Editing a nanobody against an Acinetobacter Knr4/Smi1-like protein

A surface that mixes exposed hydrophobic side chains with acidic ones poses a chemical problem: a binder must cover the greasy patches without burying charges that have no partner. The target, a Knr4/Smi1-like domain-containing protein from Acinetobacter, presents such a site.

Target sequence: MIKFPKLQDFQYVSEFQHWFASIENQWVDVLIPNEYAEIFPEQQFDFLKLAEPLVTDLVQFGEQYIQQFSALDLSNGELNSIRYHAFNHISCIELCYIFEQDPNFLWSVAFEQNPQKGDRLDVGCSSLDYGYNAIILHREPI

Starting nanobody: QVQLVESGGGLVQVGGSLRLSCVVSGSIGDRTVMGWYRQAPGKRREMVADIDSSGSTNYAGSVKGRFTISRDNAKKTSYLQMNNVKPEDTGVYYCRLFGRANYWGQGTQVTVSS

Co-folded model of the target and the binder:
């Protein structure tokens, strides 16, 4: 079970304008962008914490989602980070992976919380069983 | 793949000096932050120092004035110069790379003895 860091564990990294903390007992970081070093982004953290009971399932689903829509034969993705992401004022939890078959790229899936809105069918998947929908798939150079 | 390898740890006497190195293998982007963190038994990992690609540094209050971080971009290496070490500096020292992806090294033990 993945257990998120506590609010007091977060540290600011000014070069990237984000707060980060490592997941306890793992080398995976939680990242929250924020331009202000003096103000911890508590609302964004609370949003991410809502996913904590389901994050293991989301990690598995996110990997399968990438594998389904990738042109590459990807397997055994390693979770690198969990990020808060805002897209058009929609809060998302973004899961970022590195695959040994594509090691110079970061693959990420952003999920919106969608308890009662329609599915985002344009990304080819619904995760209504988890209350989250995948809405963005990225592959970016590291 | 990107890998971080620490070296230079070991036993050092109180008041002594030690230099840690972290070499990054693989491609790193133009904009990165290299850092050092440490963990004593039973404690959380804590930031020690970091340095961005422009050479700007940050230090934990407990090491400021005693430790110096530097980086050599051509060698893809960061260094932590530890001077005037104290018993509370004992722990496993981890290097870290912030970039588009984030990486941790395996750690190197520093033990400060009297």
């Amino acid at each position: 079970m993945i257990k998120f860091p506590k609010l007091q564990d977060f540290q600011y990294v000014s070069e990237f304008q984000h707060w980060f903390a490592s997941i306890e007992n793992q080398w995976v970081d939680v990242l929250i962008p924020n331009e202000y070093a003096e103000i911890f982004p508590e609302q964004q953290f609370d949003f991410l914490k809502l996913a904590e009971p389901l994050v293991t399932d989301l990690v598995q689903f996110g990997e399968q989602y990438i594998q389904q829509f990738s042109a590459l034969d990807l397997s055994n993705g390693e979770l690198n980070s969990i990020r808060y992401h805002a897209f058009n004022h929609i809060s998302c939890i973004e899961l970022c992976y590195i695959f040994e078959q594509d090691p110079n790229f970061l693959w990420s899936v952003a999920f919106e919380q969608n308890p009662q809105k329609g599915d985002r069918l344009d990304v080819g998947c619904s995760s209504l069983d988890y209350g989250y929908n995948a809405i963005i798939l990225h592959r970016e150079p590291i | 793949q990107v890998q971080l390898v620490e070296s230079g740890g070991g036993l050092v006497q109180v008041g002594g000096s030690l230099r840690l190195s972290c070499v990054v293998s693989g491609s790193i982007g133009d904009r990165t932050v290299m850092g050092w963190y440490r963990q004593a038994p039973g404690k959380r990992r804590e930031m020690v120092a970091d340095i961005d690609s422009s050479g700007s540094t940050n230090y934990a209050g407990s090491v400021k004035g005693r430790f110096t971080i530097s980086r050599d971009n051509a060698k893809k290496t960061s260094y932590l110069q530890m001077n005037n070490v104290k018993p509370e500096d004992t722990g496993v020292y981890y290097c870290r790379l912030f970039g588009r992806a984030n990486y941790w090294g395996q750690g190197t033990q520093v033990t400060v003895s009297s």

All structures and effects on binding here are computed judgments of a modelled interface, not measurements. Numbering is sequential along each chain and follows no antibody scheme. Target residues are labelled as such, and all others are the nanobody's. Each mutant is compared with the parent, the best design so far.

1. Problem: R31 in CDR1 forms a salt bridge with target E15, hydrogen-bonds to its backbone and rests against target F16. Does R31→N give better predicted affinity than the parent has? Solution: No, about equal, so the parent stays. N31 only grazes target F16, which suggests that the salt bridge is dispensable.

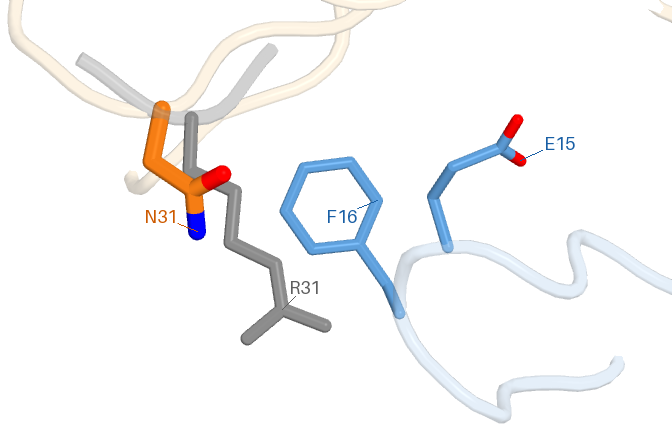
R31→N beside target E15 and F16, with the old side chain gray, the new one orange and target residues blue. Throughout, dashed lines are the polar contacts of just the one model drawn; the text follows the consensus of the predictions, so the two can differ.

2. Problem: In CDR3, F98 covers target V13, F16 and F20, while G99 brushes target F16. Does F98→D/G99→K compromise predicted binding? Solution: No, it is intact but no better, and the parent stays. D98 keeps only target F16, K99 reaches target I142, and R100 loses its salt bridge to target E140. New hydrogen bonds from D50 and N102 may offset the losses.

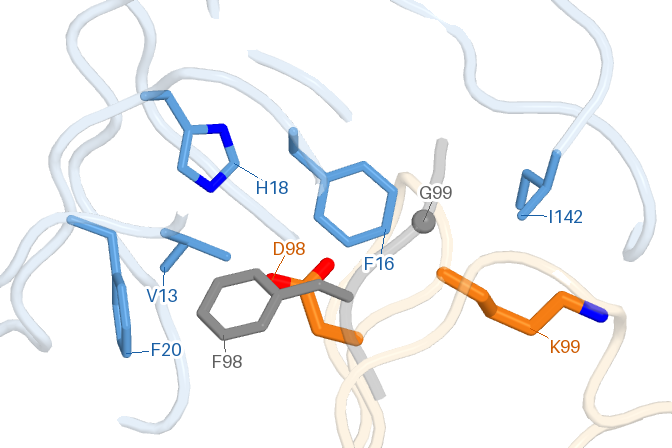
F98→D/G99→K with target V13, F16, F20 and I142.

3. Problem: T32 in CDR1 makes only glancing contact with target F16. Is the T32→S version expected to be a better binder than the parent? Solution: No, they are on par, and the edit is dropped. S32 skims target E15 and F16, so the missing methyl group probably contributes little.

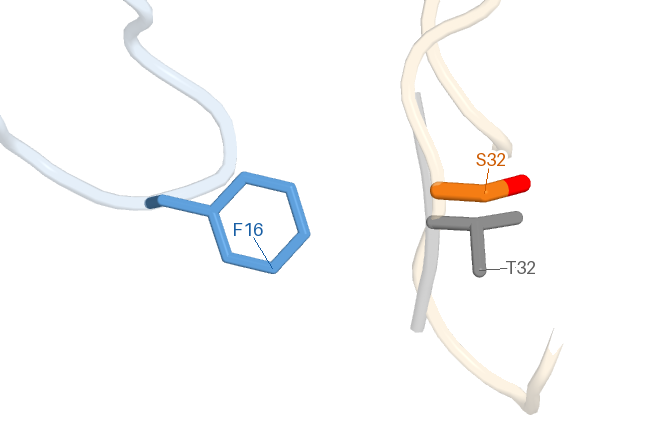
T32→S near target F16.

4. Problem: G99 brushes target F16, and the backbone of N102, also in CDR3, hydrogen-bonds to target N80. Does G99→W/N102→P improve predicted affinity? Solution: No, it is far poorer, and the mutant cannot be placed reliably on the target. Proline lacks a backbone NH and tryptophan demands room, so either could disturb the loop.

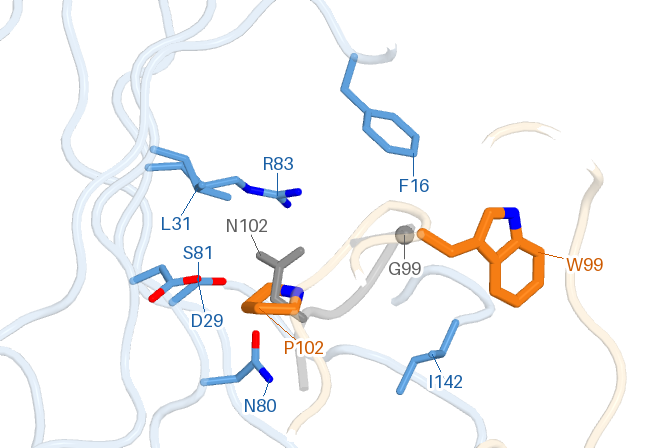
G99→W/N102→P with target F16, D29 and N80.

5. Problem: F98 lies across target V13, F16 and F20. Does F98→I weaken modelled binding? Solution: It doesn't; it strengthens it, and this mutant becomes the parent. I98 retains target F16 and F20, while hydrogen bonds appear from Y37 to target Q11 and from N102 to target D29. A smaller hydrophobic side chain may let the surrounding interface settle more closely.

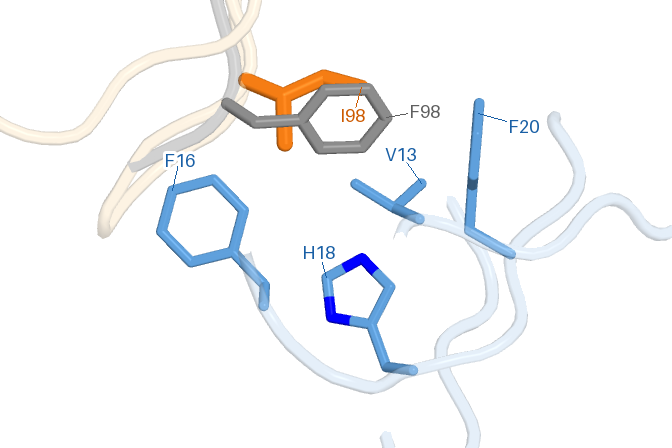
F98→I among target V13, F16, H18 and F20.

6. Problem: R100 in CDR3 leans on target I142 and hydrogen-bonds through its backbone to target R83. Does R100→Y give better predicted affinity? Solution: No, about equal, so R100 stays. Tyrosine keeps both interactions, lies against target L106 and E140, and hydrogen-bonds to the latter. The added contacts bring no evident gain.

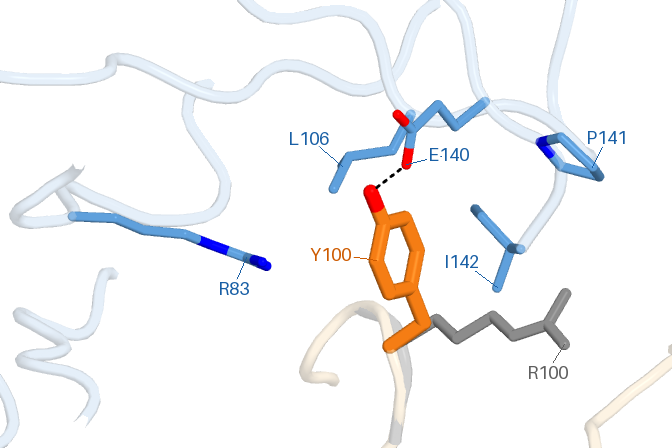
R100→Y with target R83, L106, E140 and I142.

7. Problem: R96 in CDR3 touches target F20 and forms a salt bridge with target D29, while I98 contacts target F16 and F20. Is R96→W/I98→Y predicted to make a better binder? Solution: No, a poorer one. W96 keeps target F20 but loses the salt bridge. Y98 spreads over target V13, F16, F20 and L31 and hydrogen-bonds to target H18. The lost charge pair or crowding by the rings could be responsible.

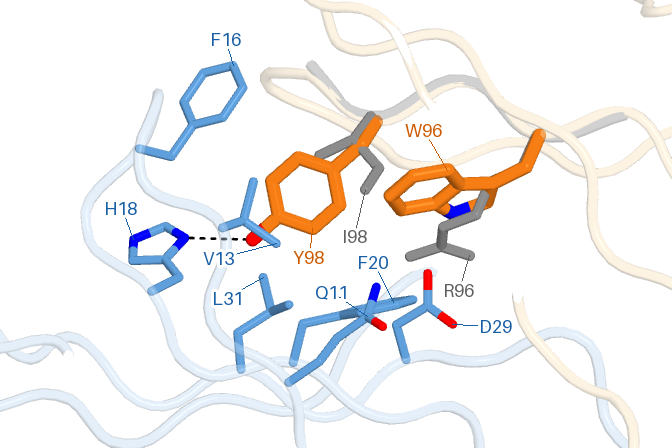
R96→W/I98→Y with target F16, H18, F20 and D29.

8. Problem: V33 in CDR1 sits against target E15 and F16, while S54 in CDR2 has no steady contact. Does V33→F/S54→K compromise predicted binding? Solution: It doesn't; it strengthens it, and both edits are carried forward. F33 reaches target V13 and F20, and hydrogen bonds form from D50 to target Q11 and from the S53 backbone to target E15. R31 loses its salt bridge, Y37 its hydrogen bond and R96 its packing. Better hydrophobic coverage may help, as may lysine's charge near an acidic target, but neither edit is tested alone.

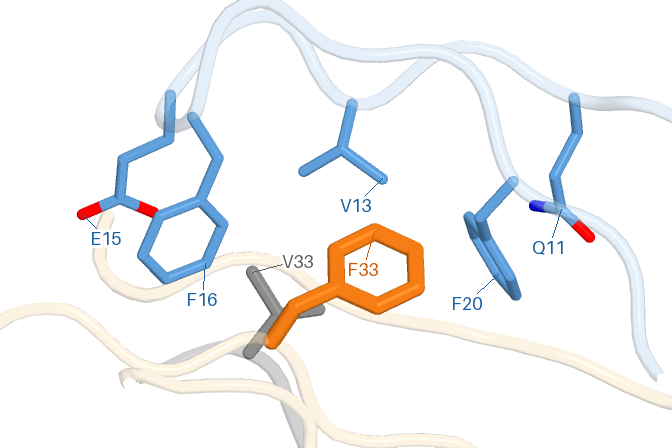
V33→F with target V13, E15, F16 and F20.

9. Problem: I98 contacts target F16 and F20, and N102 hydrogen-bonds to target D29 and, through its backbone, target N80. Does I98→T/N102→F raise predicted affinity? Solution: No, it falls sharply, and no trustworthy bound arrangement emerges. Threonine offers less hydrophobic surface and phenylalanine cannot replace asparagine's side-chain hydrogen bond, so both may contribute.

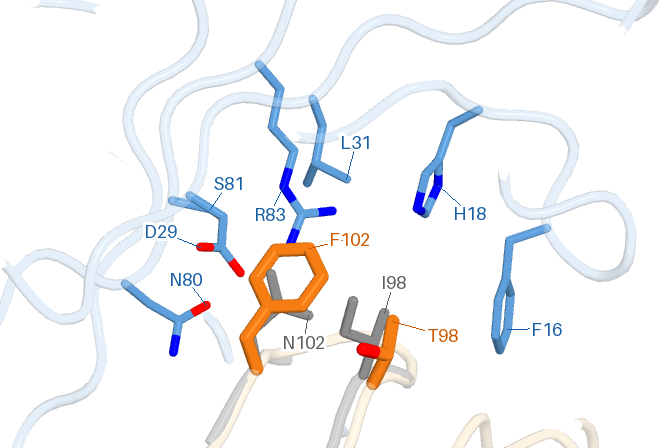
I98→T/N102→F with target F16, D29 and N80.

10. Problem: R100 hydrogen-bonds to target R83 and the backbone of target P141, and touches target I142. Y103 in CDR3 rests on the target's I98 and I142. Does R100→Y/Y103→A compromise modelled binding? Solution: Yes, severely, leaving the nanobody's placement uncertain. Since R100→Y alone is neutral in an earlier parent, losing the Y103 ring is the likelier cause.

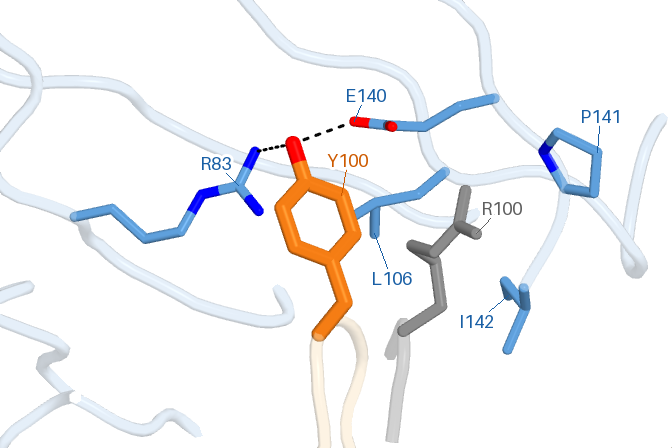
R100→Y with target R83, P141 and I142.

11. Problem: S53 in CDR2 hydrogen-bonds to target E15 through backbone and side chain, while R100 engages target R83, P141 and I142. Is the S53→R/R100→H version expected to bind better? Solution: No, far worse. R53 forms a salt bridge with target E15, and H100 shifts to target L106 and E140, hydrogen-bonding to the latter. I98 loses target F16, and R44 nears the like-charged target K6. The new interactions apparently fail to repay those displaced.

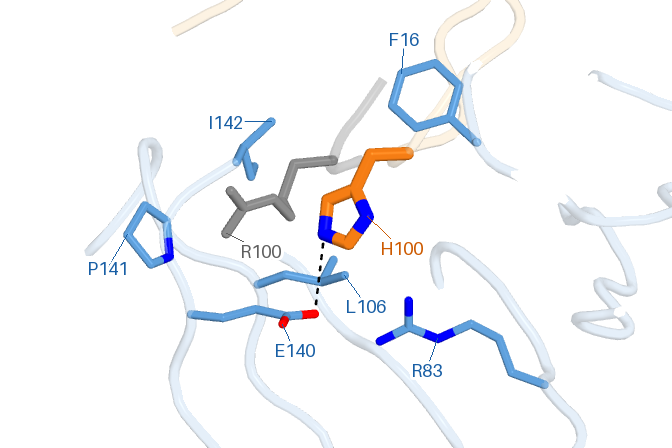
R100→H with target R83, L106 and E140.

12. Problem: T32 skims target E15 and F16, and F33 covers target V13 and F20. Does T32→I/F33→I give better predicted affinity? Solution: Yes, and both edits join the parent. I32 remains peripheral, while I33 nestles against target V13 and F16. D50 loses its bond to target Q11, and I98 its contact with target F16. Branched side chains may fit this loop better, though the contacts do not clearly explain the gain.

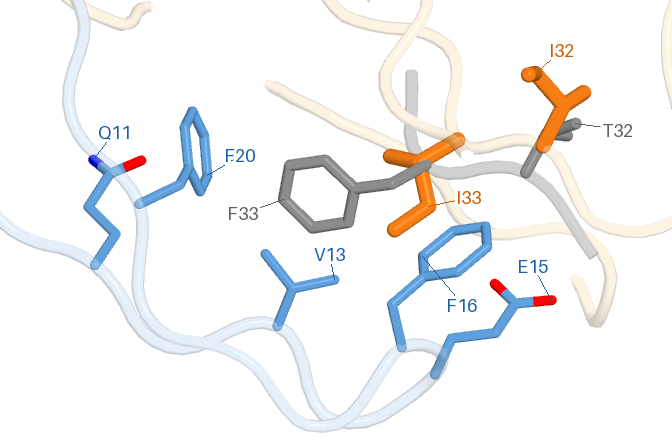
T32→I/F33→I with target V13, E15, F16 and F20.

13. Problem: M34 in CDR1 makes no lasting contact with the target. Does M34→F impair predicted binding? Solution: It doesn't; it strengthens it, giving a new parent. F34 also lacks steady contact, but target V13 passes from I33 to I98, and R100 loses its backbone bond to target R83. The benefit is probably indirect, perhaps through packing inside the nanobody.

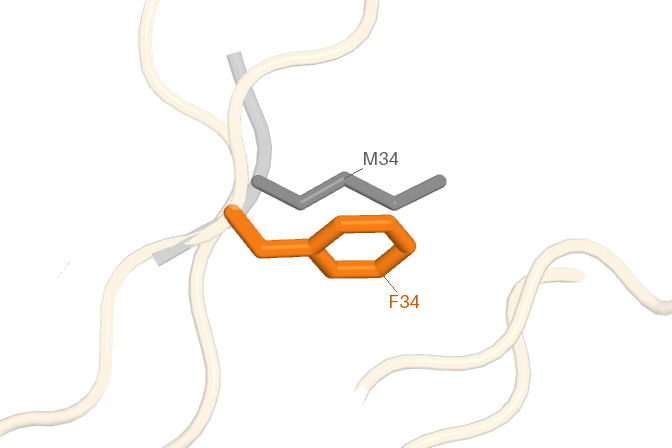
M34→F, with no target residue close enough to draw.

14. Problem: R100 now only grazes the target, while N102 lies against target D29 and hydrogen-bonds to target N80 through backbone and side chain. Is R100→Y/N102→Y predicted to make a better binder? Solution: No, a much poorer one. The Y100 backbone bonds to target R83. Y102 hydrogen-bonds to target H18 and contacts target F20, D29 and L31, but holds target N80 only through its backbone. Extra packing seems a poor substitute for asparagine's compact amide.

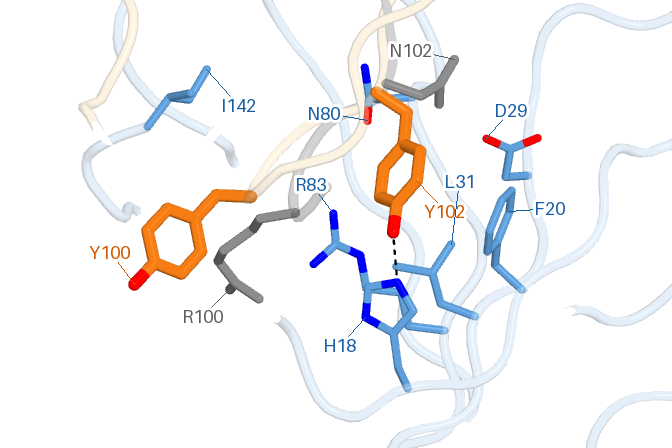
R100→Y/N102→Y with target H18, D29, N80 and R83.

15. Problem: R31 bonds to the backbone of target E15 and touches target F16, while I98 sits on target V13 and F20. Does R31→K/I98→Y improve predicted affinity? Solution: No, it is far poorer. K31 touches target E15 and F16 without the hydrogen bond. Y98 contacts target V13, F16 and L31 and bonds to target H18, while N102 loses its side-chain bonds to target N80. The bulky ring may displace CDR3, though K31 could share the blame.

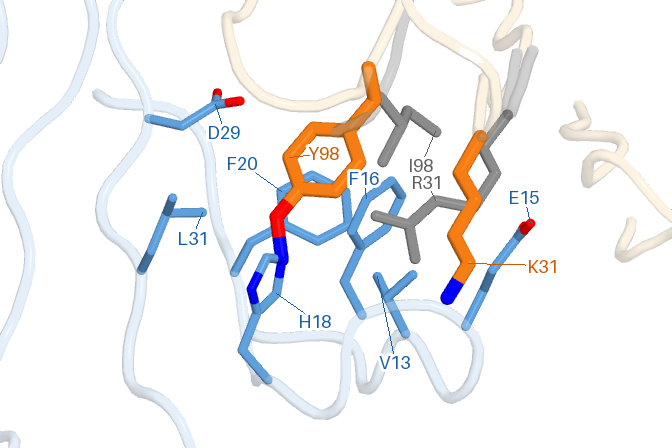
R31→K/I98→Y with target V13, E15, F16 and H18.

16. Problem: G99 lightly touches target F16, H18 and L31, and N102 engages target D29 and N80. Does G99→W/N102→E compromise computed binding? Solution: Yes, badly, and the complex cannot be modelled with confidence. Tryptophan may crowd the site, and glutamate may repel target D29.

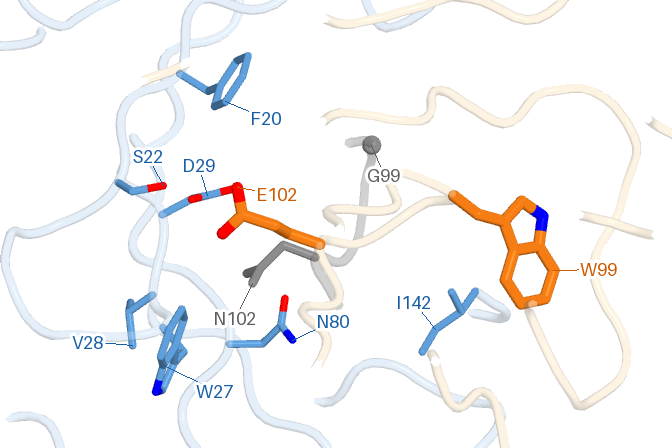
G99→W/N102→E laid onto the parent's pose, with target F20, W27, D29 and N80.

17. Problem: S53 hydrogen-bonds to target E15, and G99 skirts target F16, H18 and L31. Is the S53→K/G99→A version expected to outperform the parent? Solution: No, it is predicted to bind far worse. K53 scarcely reaches target E15, A99 grazes target F16, and N102 loses a bond to target N80, although R100 regains target R83. Losing serine's hydrogen bonds is a plausible cause, as is a shift in CDR3.

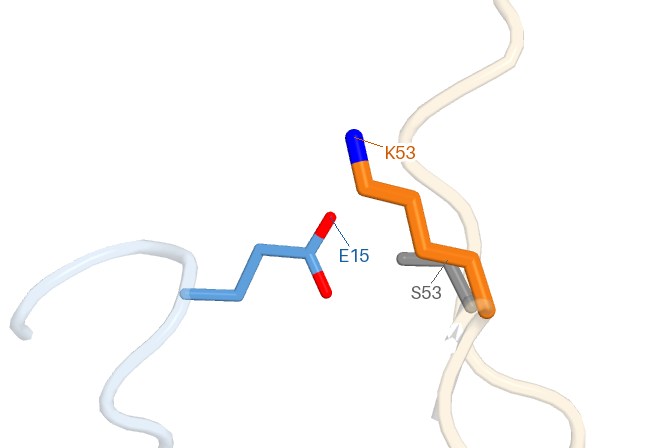
S53→K beside target E15.

18. Problem: R100 loosely borders residues including target R83, L106 and E140, while Y103 rests on the target's I98 and I142. Does R100→K/Y103→D give better predicted affinity? Solution: No, far poorer, with no dependable binding geometry. Lysine preserves the charge, so placing a carboxylate against hydrophobic isoleucines is the more likely fault.

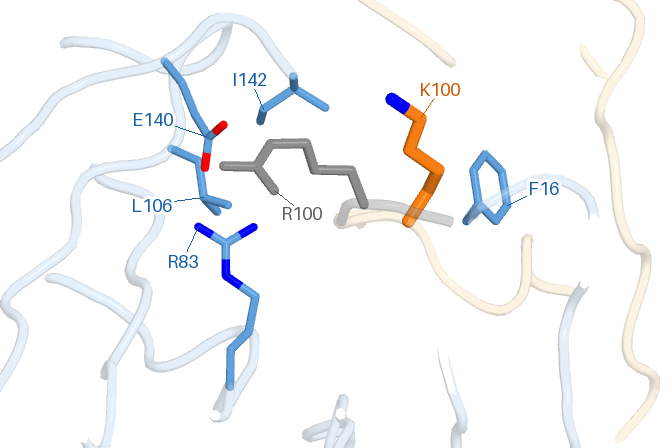
R100→K with target R83, L106 and E140.

The best design overall is mutant 13, which is predicted to bind far better than the starting nanobody. It carries T32→I/V33→I/M34→F/S54→K/F98→I.

Final sequence: QVQLVESGGGLVQVGGSLRLSCVVSGSIGDRIIFGWYRQAPGKRREMVADIDSKGSTNYAGSVKGRFTISRDNAKKTSYLQMNNVKPEDTGVYYCRLIGRANYWGQGTQVTVSS

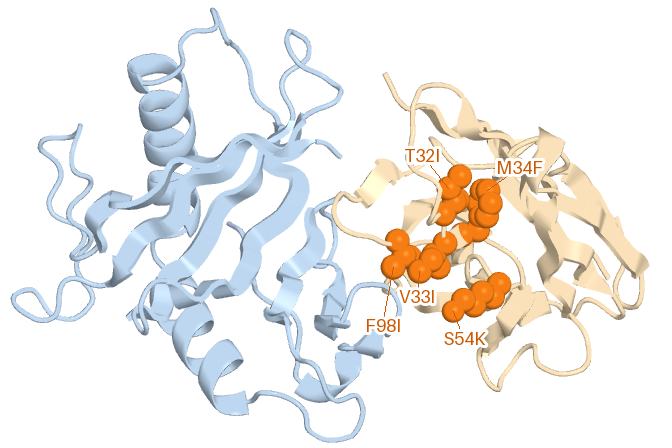
The final complex, with the target pale blue, the nanobody pale orange and side chains that differ from the start as orange spheres.

The predictions favor medium-sized, branched hydrophobic side chains at binder positions 33 and 98, over target V13, F16 and F20, with F34 apparently helping indirectly. They favor keeping aromatic Y103 on the target's I98 and I142, and polar partners close by: S53 for target E15, R96 for target D29 and N102 for target N80. Framework R45, Y94 and W104 lie against target W27, and R44 pairs with target D9 and E24, though none is tested by an edit.

Positions 31, 32 and 100 tolerate the single edits tried. The predictions disfavor replacing S53, N102 or Y103, and placing tyrosine at 98 or tryptophan at 99, although these warnings all rest on paired edits. Overall, they favor a snug fit that preserves the hydrogen bonds of S53 and N102 over larger side chains that merely touch more of the target.